Side-chain edits in a minibinder against ribosomal protein bS6

The target was the small ribosomal subunit protein bS6 from Nitrospinaceae.

Target sequence: MRHYQTVIILKPDLDEGHVDQAVEKLNELLEKCDGKDTRLEKWGKKRLAYRIKKNKFGYYLNWFHTCDPSRIADFEKELQLYDLVIKYMVIRLEEKDLDRLLKPIEETAAEEASGEGTEKAGESSDKKEPENKEQEKKEPEKKEESPASA

Starting binder sequence: MSLFDRIKKIFRELLKHFRELKGDDDTEIIRELPKLFAQMAPLLKEMGADDLANALKDYLESGKYTRVRIADYLFRIKDYIEEVEEKRRKQ

Predicted structure:
Amino acid sequence: MRHYQTVIILKPDLDEGHVDQAVEKLNELLEKCDGKDTRLEKWGKKRLAYRIKKNKFGYYLNWFHTCDPSRIADFEKELQLYDLVIKYMVIRLEEKDLDRLLKPIEETAAEEASGEGTEKAGESSDKKEPENKEQEKKEPEKKEESPASA
Amino acid sequence: MSLFDRIKKIFRELLKHFRELKGDDDTEIIRELPKLFAQMAPLLKEMGADDLANALKDYLESGKYTRVRIADYLFRIKDYIEEVEEKRRKQ
């Protein structure tokens, strides 16, 4: 068993309910490959730096999980076949990474803004989805979403 | 060491620092990852990957570094590395 960080980009036209269904499917695919979920972070809908499968936006997941190294290739095949996943990258973690990544994150100095921003900006990030506005306003990002306005 | 070997080495360093990120205000995002992208860009240009090299250069000049954007460029570099490796297996 090894620990992995899998970054996933989902199709952008999913509401939060459909994202939750996609996460359930991703967990099923992982379990099919004898892996276990550790922690999944929803980074939300973000503008892509380049088009991926004709999309300008994507929904990002940052996913920490286990999987046997002999099964990780099967898991990657499952991700490749899942039509809601437009991009993925599986990164093997080292022992030194586990201590930092699995500890409770207590550094919340700007976290109230990001946590609160996530709840309100999560629901209201849709009103910030004017792609050109991100580039024009140089949006003073609320940390919850990093509009690459530059 | 070949240009491609240097690119792969820098990519492994990028992944190492990326795995350590806890948030967008992490010091690693502000300092180390942009430095590694800056080392990568001219090597990519020498390899003929001008579009990716220019995109990295524009990103560095933007000054707006986030985990999401870093991941996007990691995806592009990974795709490039795999493309080059596939071409070399066909010889």

All structures were computed rather than measured, and each outcome came from comparing predicted interfaces.

1. Compared with the starting design, the binder carrying arginine 69 to phenylalanine showed a loss of predicted affinity. Arg69 had hydrogen-bonded to the backbone of target Arg47 and rested against target Ala49. The phenyl ring, which has no hydrogen-bond donor, only grazed these residues, and the binder shifted. A rigid ring probably fitted this stretch poorly, and the edit was dropped.

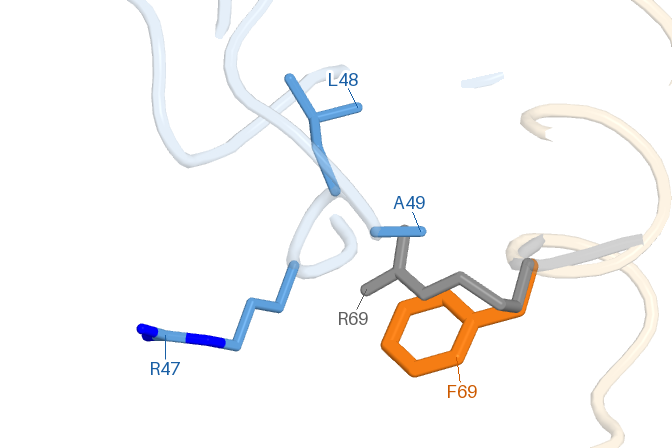
Arginine 69 to phenylalanine near target Arg47, Leu48 and Ala49, with the old binder overlaid on the new pose, the old side chain gray, the new one orange and the target's residues blue. Here and below, any dashes link polar atoms that lie close in one sampled model; only those that persist from model to model count as bonds in the text.

2. Arginine 19 to serine appeared beneficial to predicted binding. In the binder's first helix, Arg19 had lain against target Ile91 and Leu93 and formed salt bridges with target Glu94 and Asp97, whereas serine hardly reached the target. Binder Glu20 also traded its salt bridge with target Arg100 for a backbone hydrogen bond. These contacts did not readily explain the gain, although the long arginine may have been costly to accommodate. This variant became the best design so far.

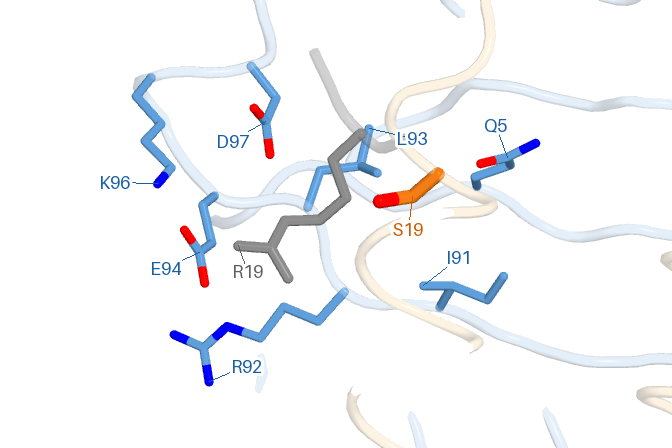
Arginine 19 to serine, with target Gln5, Ile91, Leu93, Glu94 and Asp97.

3. In the variant combining aspartate 72 to alanine and phenylalanine 75 to alanine, the binder's modelled hold on the target was far weaker. Both positions lay in the binder's fourth helix. Asp72 had hydrogen-bonded to target Tyr60 and the backbone of target Ala49, while Phe75 had covered a patch on the target's strands formed by Val7, Ile9, Lys87, Tyr88 and Met89. The alanines touched only target Ala49 and Lys87, and the binder moved. Polar and hydrophobic contacts were removed together, so their costs could not be separated. Neither edit was kept.

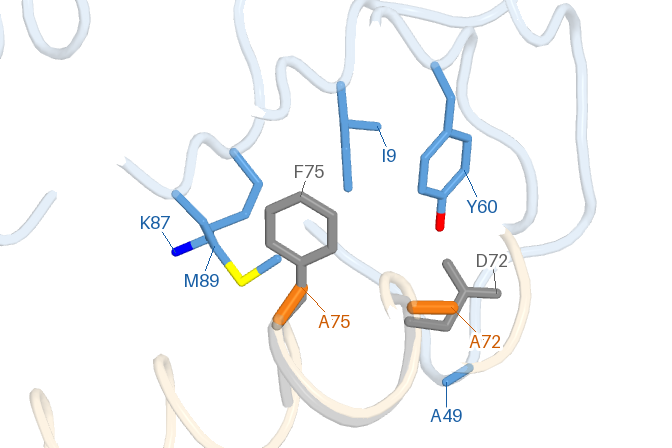
Aspartate 72 and phenylalanine 75 to alanine, overlaid on the new pose with target Ile9, Ala49, Tyr60, Lys87 and Met89.

4. The variant with glutamate 20 to phenylalanine and valine 68 to serine showed improved predicted binding. Glu20 had placed a negative charge near target Asp97. Phenylalanine removed that likely repulsion and settled against Asp97, Arg100 and Leu101 in a target helix. Ser68 preserved valine's contacts with target Trp43, Lys46 and Tyr60. Elsewhere, new hydrogen bonds joined binder Ser19 to target Gln5 and binder Arg69 to the backbone of target Leu48, while binder Lys22 left target Arg100 and approached the like charge of target Arg39. Position 20 offered the more obvious explanation, but neither edit was tested alone. Both were carried forward.

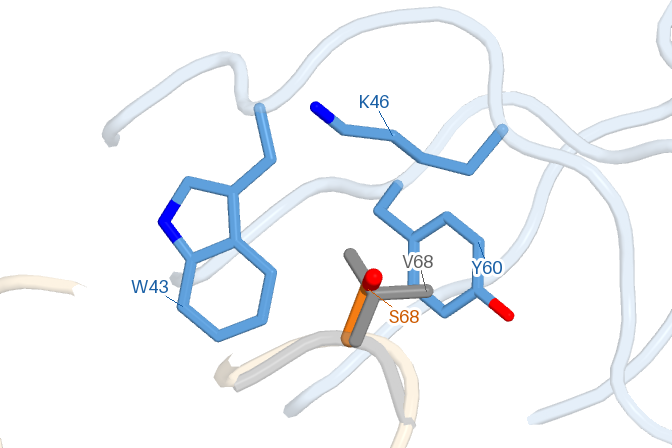
Valine 68 to serine, overlaid on the new pose with target Trp43, Lys46 and Tyr60.

5. Compared with the best design so far, the binder carrying phenylalanine 20 to glutamate and aspartate 72 to tyrosine showed a large loss of predicted affinity. Glu20 brought back the negative charge beside target Asp97. Tyr72 leaned on target Leu48 and Ala49 but made none of aspartate's hydrogen bonds. The binder shifted, separating its Lys16 from target Glu94 and its Arg69 from the backbone of target Arg47. Charge repulsion and excess bulk could both have contributed, and the pair was discarded.

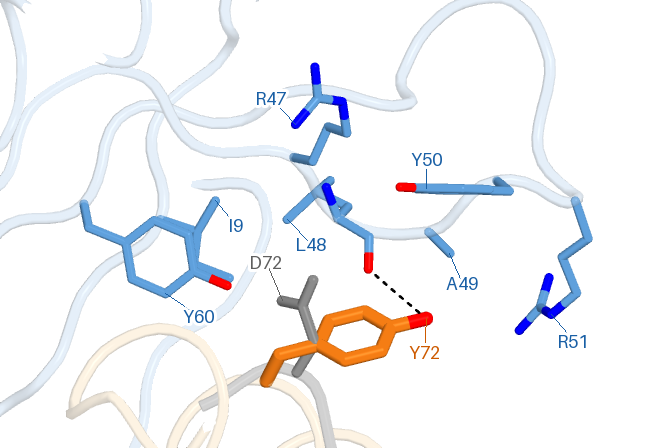
Aspartate 72 to tyrosine, with target Leu48, Ala49, Tyr50 and Tyr60.

6. Serine 19 to aspartate appeared highly detrimental to predicted binding. The hydrogen bond to target Gln5 gave way to a contact with target Leu93, the pose changed, and binder Phe20 lost touch with target Arg100. A carboxylate was probably ill suited to a site beside a hydrophobic leucine and near the target's acidic Glu94 and Asp97. Serine was retained.

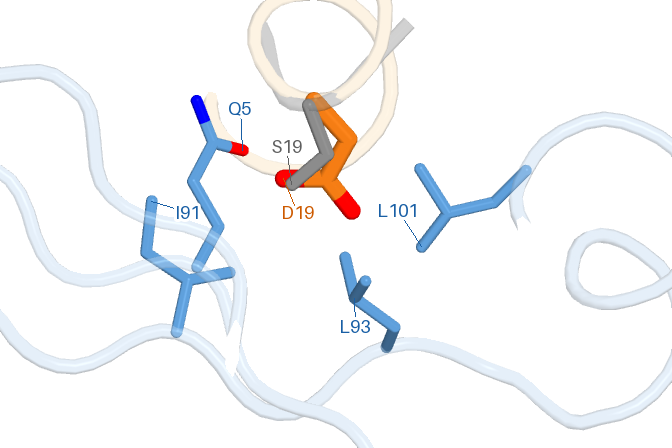
Serine 19 to aspartate, with target Gln5, Ile91, Leu93 and Leu101.

7. With aspartate 26 to glutamate and arginine 67 to leucine, the binder's computed hold on the target was much weaker. Position 26, in a binder loop, made no lasting target contact in either form. In the fourth helix, Leu67 still met target Trp43 but could not replace arginine's salt bridge with target Glu41, and the binder moved. Losing that charge was the likelier cause, although the edits were not separated. Both were dropped.

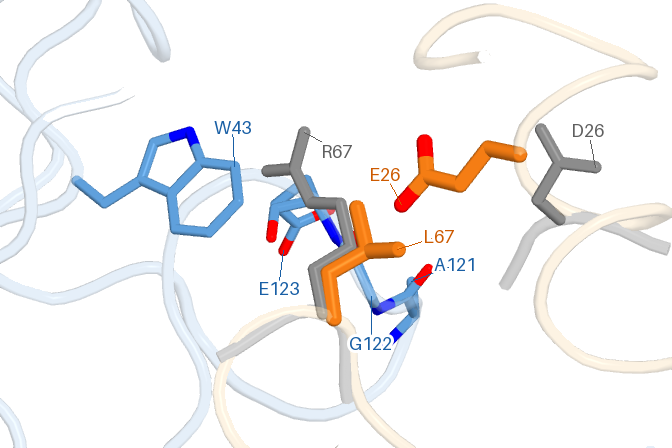
Arginine 67 to leucine and aspartate 26 to glutamate, overlaid on the new pose with target Trp43, Ala121, Gly122 and Glu123.

8. The variant with phenylalanine 20 to tyrosine and arginine 67 to tyrosine showed greatly reduced predicted binding. Tyr20 gained a hydrogen bond to target Asp97 but gave up contact with target Leu101. Tyr67, like leucine before it, lay against target Trp43 with no salt bridge to target Glu41. Hydrogen bonds from binder Ser19 to target Gln5 and from binder Arg69 to target Leu48 also disappeared. This second setback without Arg67 suggested that contact with the tryptophan was not enough, though Tyr20 may have shared the cost. Neither edit was kept.

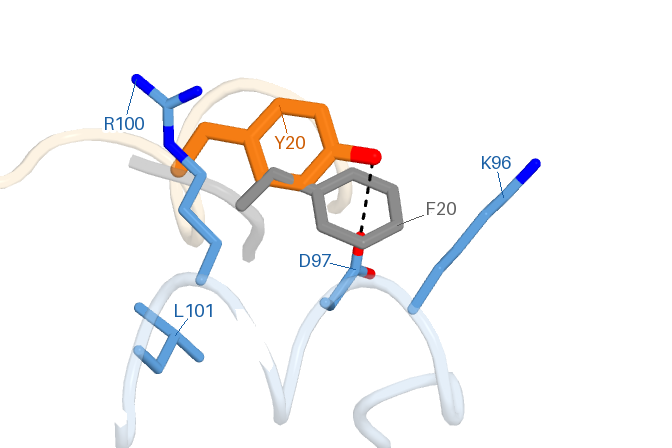
Phenylalanine 20 to tyrosine, with target Lys96, Asp97, Arg100 and Leu101.

9. Relative to the best design so far, the binder carrying phenylalanine 20 to leucine and aspartate 72 to glycine lost predicted affinity. The smaller Leu20 reached target Asp97 but no longer Arg100 or Leu101. Gly72 had no side chain to bond with target Ala49 or Tyr60, and glycine also tends to destabilize helices. Binder Ser68 gained a backbone hydrogen bond to target Tyr60, and binder Phe75 and Asp79 engaged target Tyr50, but hydrogen bonds to target Gln5 and Arg47 were lost. The new contacts apparently did not compensate, and the variant was set aside.

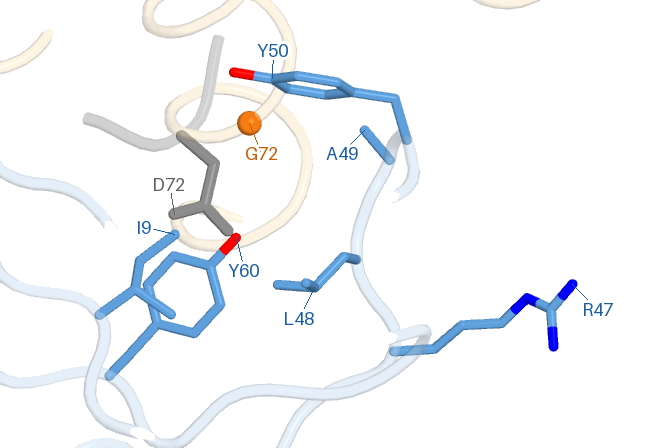
Aspartate 72 to glycine, with target Leu48, Ala49, Tyr50 and Tyr60.

10. Leucine 15 to isoleucine together with serine 68 to alanine appeared inconsequential for predicted binding. In the first helix, Ile15 kept leucine's hydrophobic contacts with target Met89 and Ile91. Ala68 stayed against target Lys46 and Tyr60 but left Trp43, and binder Arg69 lost its bond to the backbone of target Leu48. These conservative edits seemed tolerated, but the best design so far kept Leu15 and Ser68.

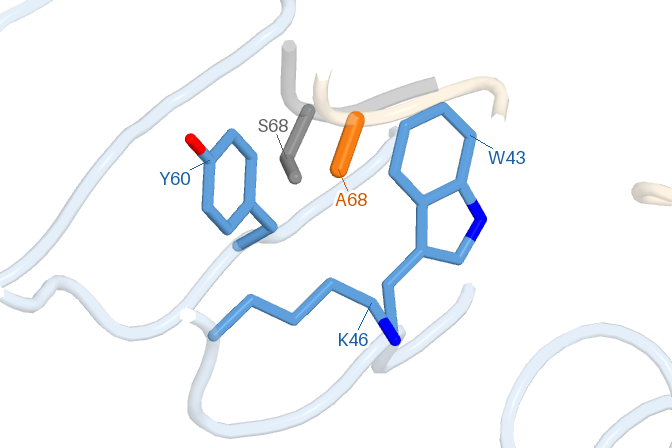
Serine 68 to alanine, with target Trp43, Lys46 and Tyr60.

11. In the variant with lysine 16 to arginine and arginine 69 to methionine, the binder's modelled hold on the target was stronger. Lys16 had formed a salt bridge with target Glu94, whereas Arg16 paired with target Asp97, still near the positive target Lys96. Met69 retained contact with target Ala49 but gave up the backbone hydrogen bonds to target Arg47 and Leu48. The binder shifted, and its Ser19 lost the bond to target Gln5, so those hydrogen bonds were evidently dispensable here. The new salt bridge may have been better placed, or flexible methionine may have fitted where phenylalanine had not. Both edits were carried forward, their separate effects unknown.

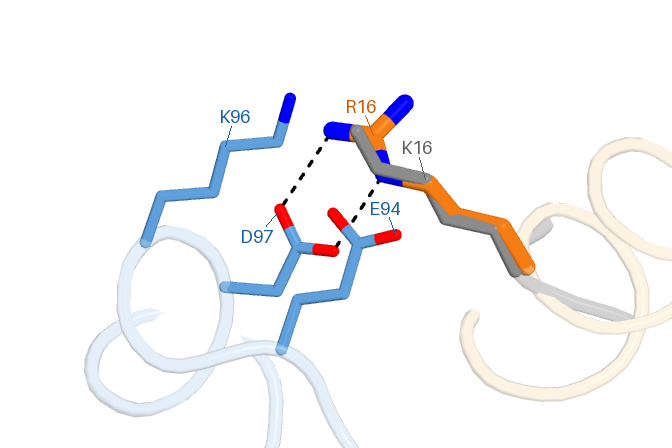
Lysine 16 to arginine, with target Glu94, Lys96 and Asp97.

12. The variant with glycine 23 to serine and lysine 64 to glutamate showed essentially unchanged predicted binding. Both positions lay in binder loops and had no persistent target contact before or after. The pose changed and binder Lys22 gained a hydrogen bond to the backbone of target Arg100, without evident benefit. Neither edit was adopted.

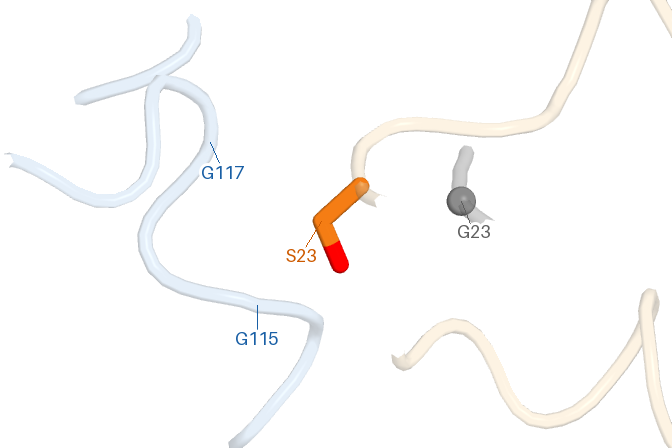
Glycine 23 to serine, with target Gly115 and Gly117.

13. Compared with the best design so far, the binder carrying leucine 74 to tyrosine showed a large loss of predicted affinity. Both side chains touched target Met89 from the fourth helix, and binder Phe18 even gained contact with target Gln5, so the contacts alone did not explain the result. The binder did move, suggesting that the larger, more polar ring disturbed the seating of the helix. Leucine was retained.

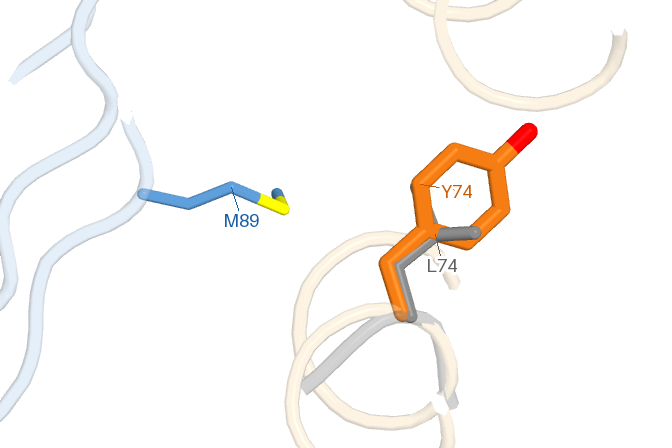
Leucine 74 to tyrosine, overlaid on the new pose with target Met89.

14. Lysine 64 to glutamate, now tested alone, appeared to make little difference to predicted binding. This loop residue again formed no stable contact with the target, although the binder shifted and its Ser19 regained the hydrogen bond to target Gln5. The sign of the charge here seemed unimportant, and the edit was not kept.

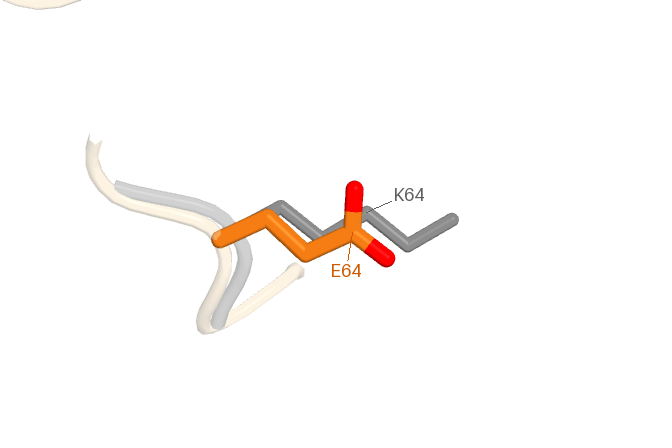
Lysine 64 to glutamate, overlaid on the new pose, with no target residue close enough to be drawn.

15. With glycine 63 to lysine and phenylalanine 75 to methionine, the binder's computed hold on the target was about the same. Loop position 63 stayed out of steady contact. Met75 covered the same target residues as phenylalanine, namely Val7, Ile9, Lys87, Tyr88 and Met89, and in the shifted pose binder Ser19 again bonded to target Gln5. The patch therefore seemed to accept a large hydrophobic side chain whether or not it was aromatic. The best design so far remained as it was.

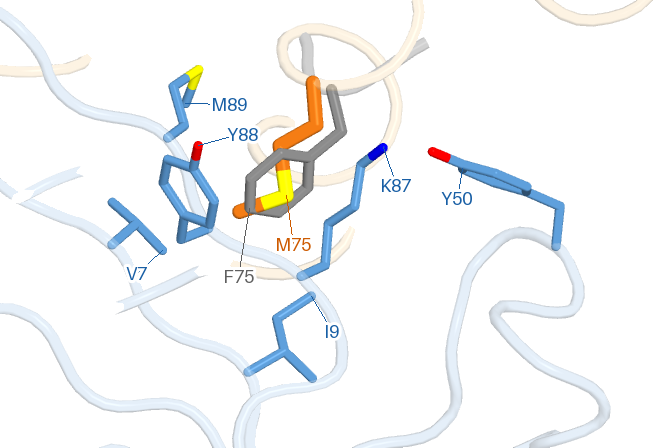
Phenylalanine 75 to methionine, with target Val7, Ile9, Tyr50, Lys87, Tyr88 and Met89.

16. The variant with aspartate 72 to glutamate and leucine 74 to phenylalanine showed sharply reduced predicted binding. Glu72, longer by a methylene group, bonded to the backbone of target Ala49 and Tyr50 but lost the bond to target Tyr60. Phe74 still touched target Met89. The binder shifted and its Tyr73 left target Ala49, while its Ser19 and Ser68 gained hydrogen bonds to target Gln5 and Tyr60, respectively. An overlong acid at 72, another aromatic ring at 74, or both may have spoiled the fit. Neither edit was kept.

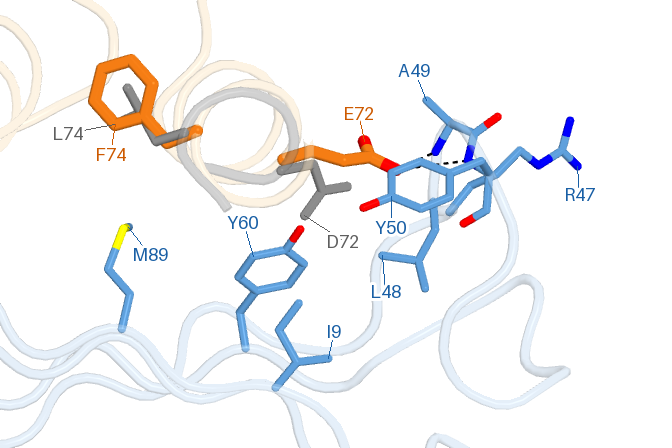
Aspartate 72 to glutamate and leucine 74 to phenylalanine, with target Leu48, Ala49, Tyr50, Tyr60 and Met89.

The best design overall was variant 11, which carried lysine 16 to arginine, arginine 19 to serine, glutamate 20 to phenylalanine, valine 68 to serine and arginine 69 to methionine. Its predicted binding was far better than that of the starting design, and its interface was modelled with confidence.

Final binder sequence: MSLFDRIKKIFRELLRHFSFLKGDDDTEIIRELPKLFAQMAPLLKEMGADDLANALKDYLESGKYTRSMIADYLFRIKDYIEEVEEKRRKQ

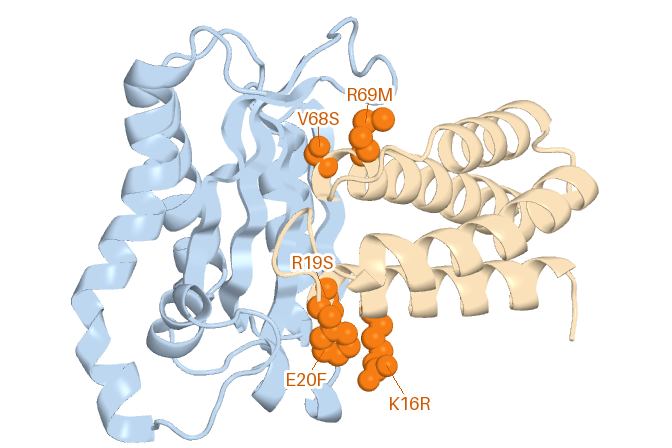
The whole final complex, with the target pale blue, the binder pale orange and the side chains that differ from the start as orange spheres.

The predictions favored an interface carried by the binder's first and fourth helices. In the fourth, they favored a short aspartate at 72, bonded to target Tyr60 and the backbone of target Ala49, leucine at 74 against target Met89, and phenylalanine or methionine at 75 over the patch around target Val7 and Ile9. Arginine seemed preferred at 67, beside target Trp43, although its salt bridge to target Glu41 was absent from the final model. Serine or alanine served at 68, and methionine at 69. Binder Phe18, Tyr73, Arg76, Lys78 and Asp79 also made contacts but were never varied.

In the first helix, the predictions favored leucine or isoleucine at 15, arginine at 16 facing target Asp97, a small neutral serine at 19, and phenylalanine at 20 across target Asp97, Arg100 and Leu101. Edits at binder loop positions 23, 63 and 64 offered no predicted gain. The clearest choices to avoid, each tested alone, were aspartate or arginine at 19, phenylalanine at 69 and tyrosine at 74. With the lesser certainty of paired edits, the predictions also disfavored an acid at 20, an uncharged residue at 67, any tested replacement of Asp72 and a small side chain at 75.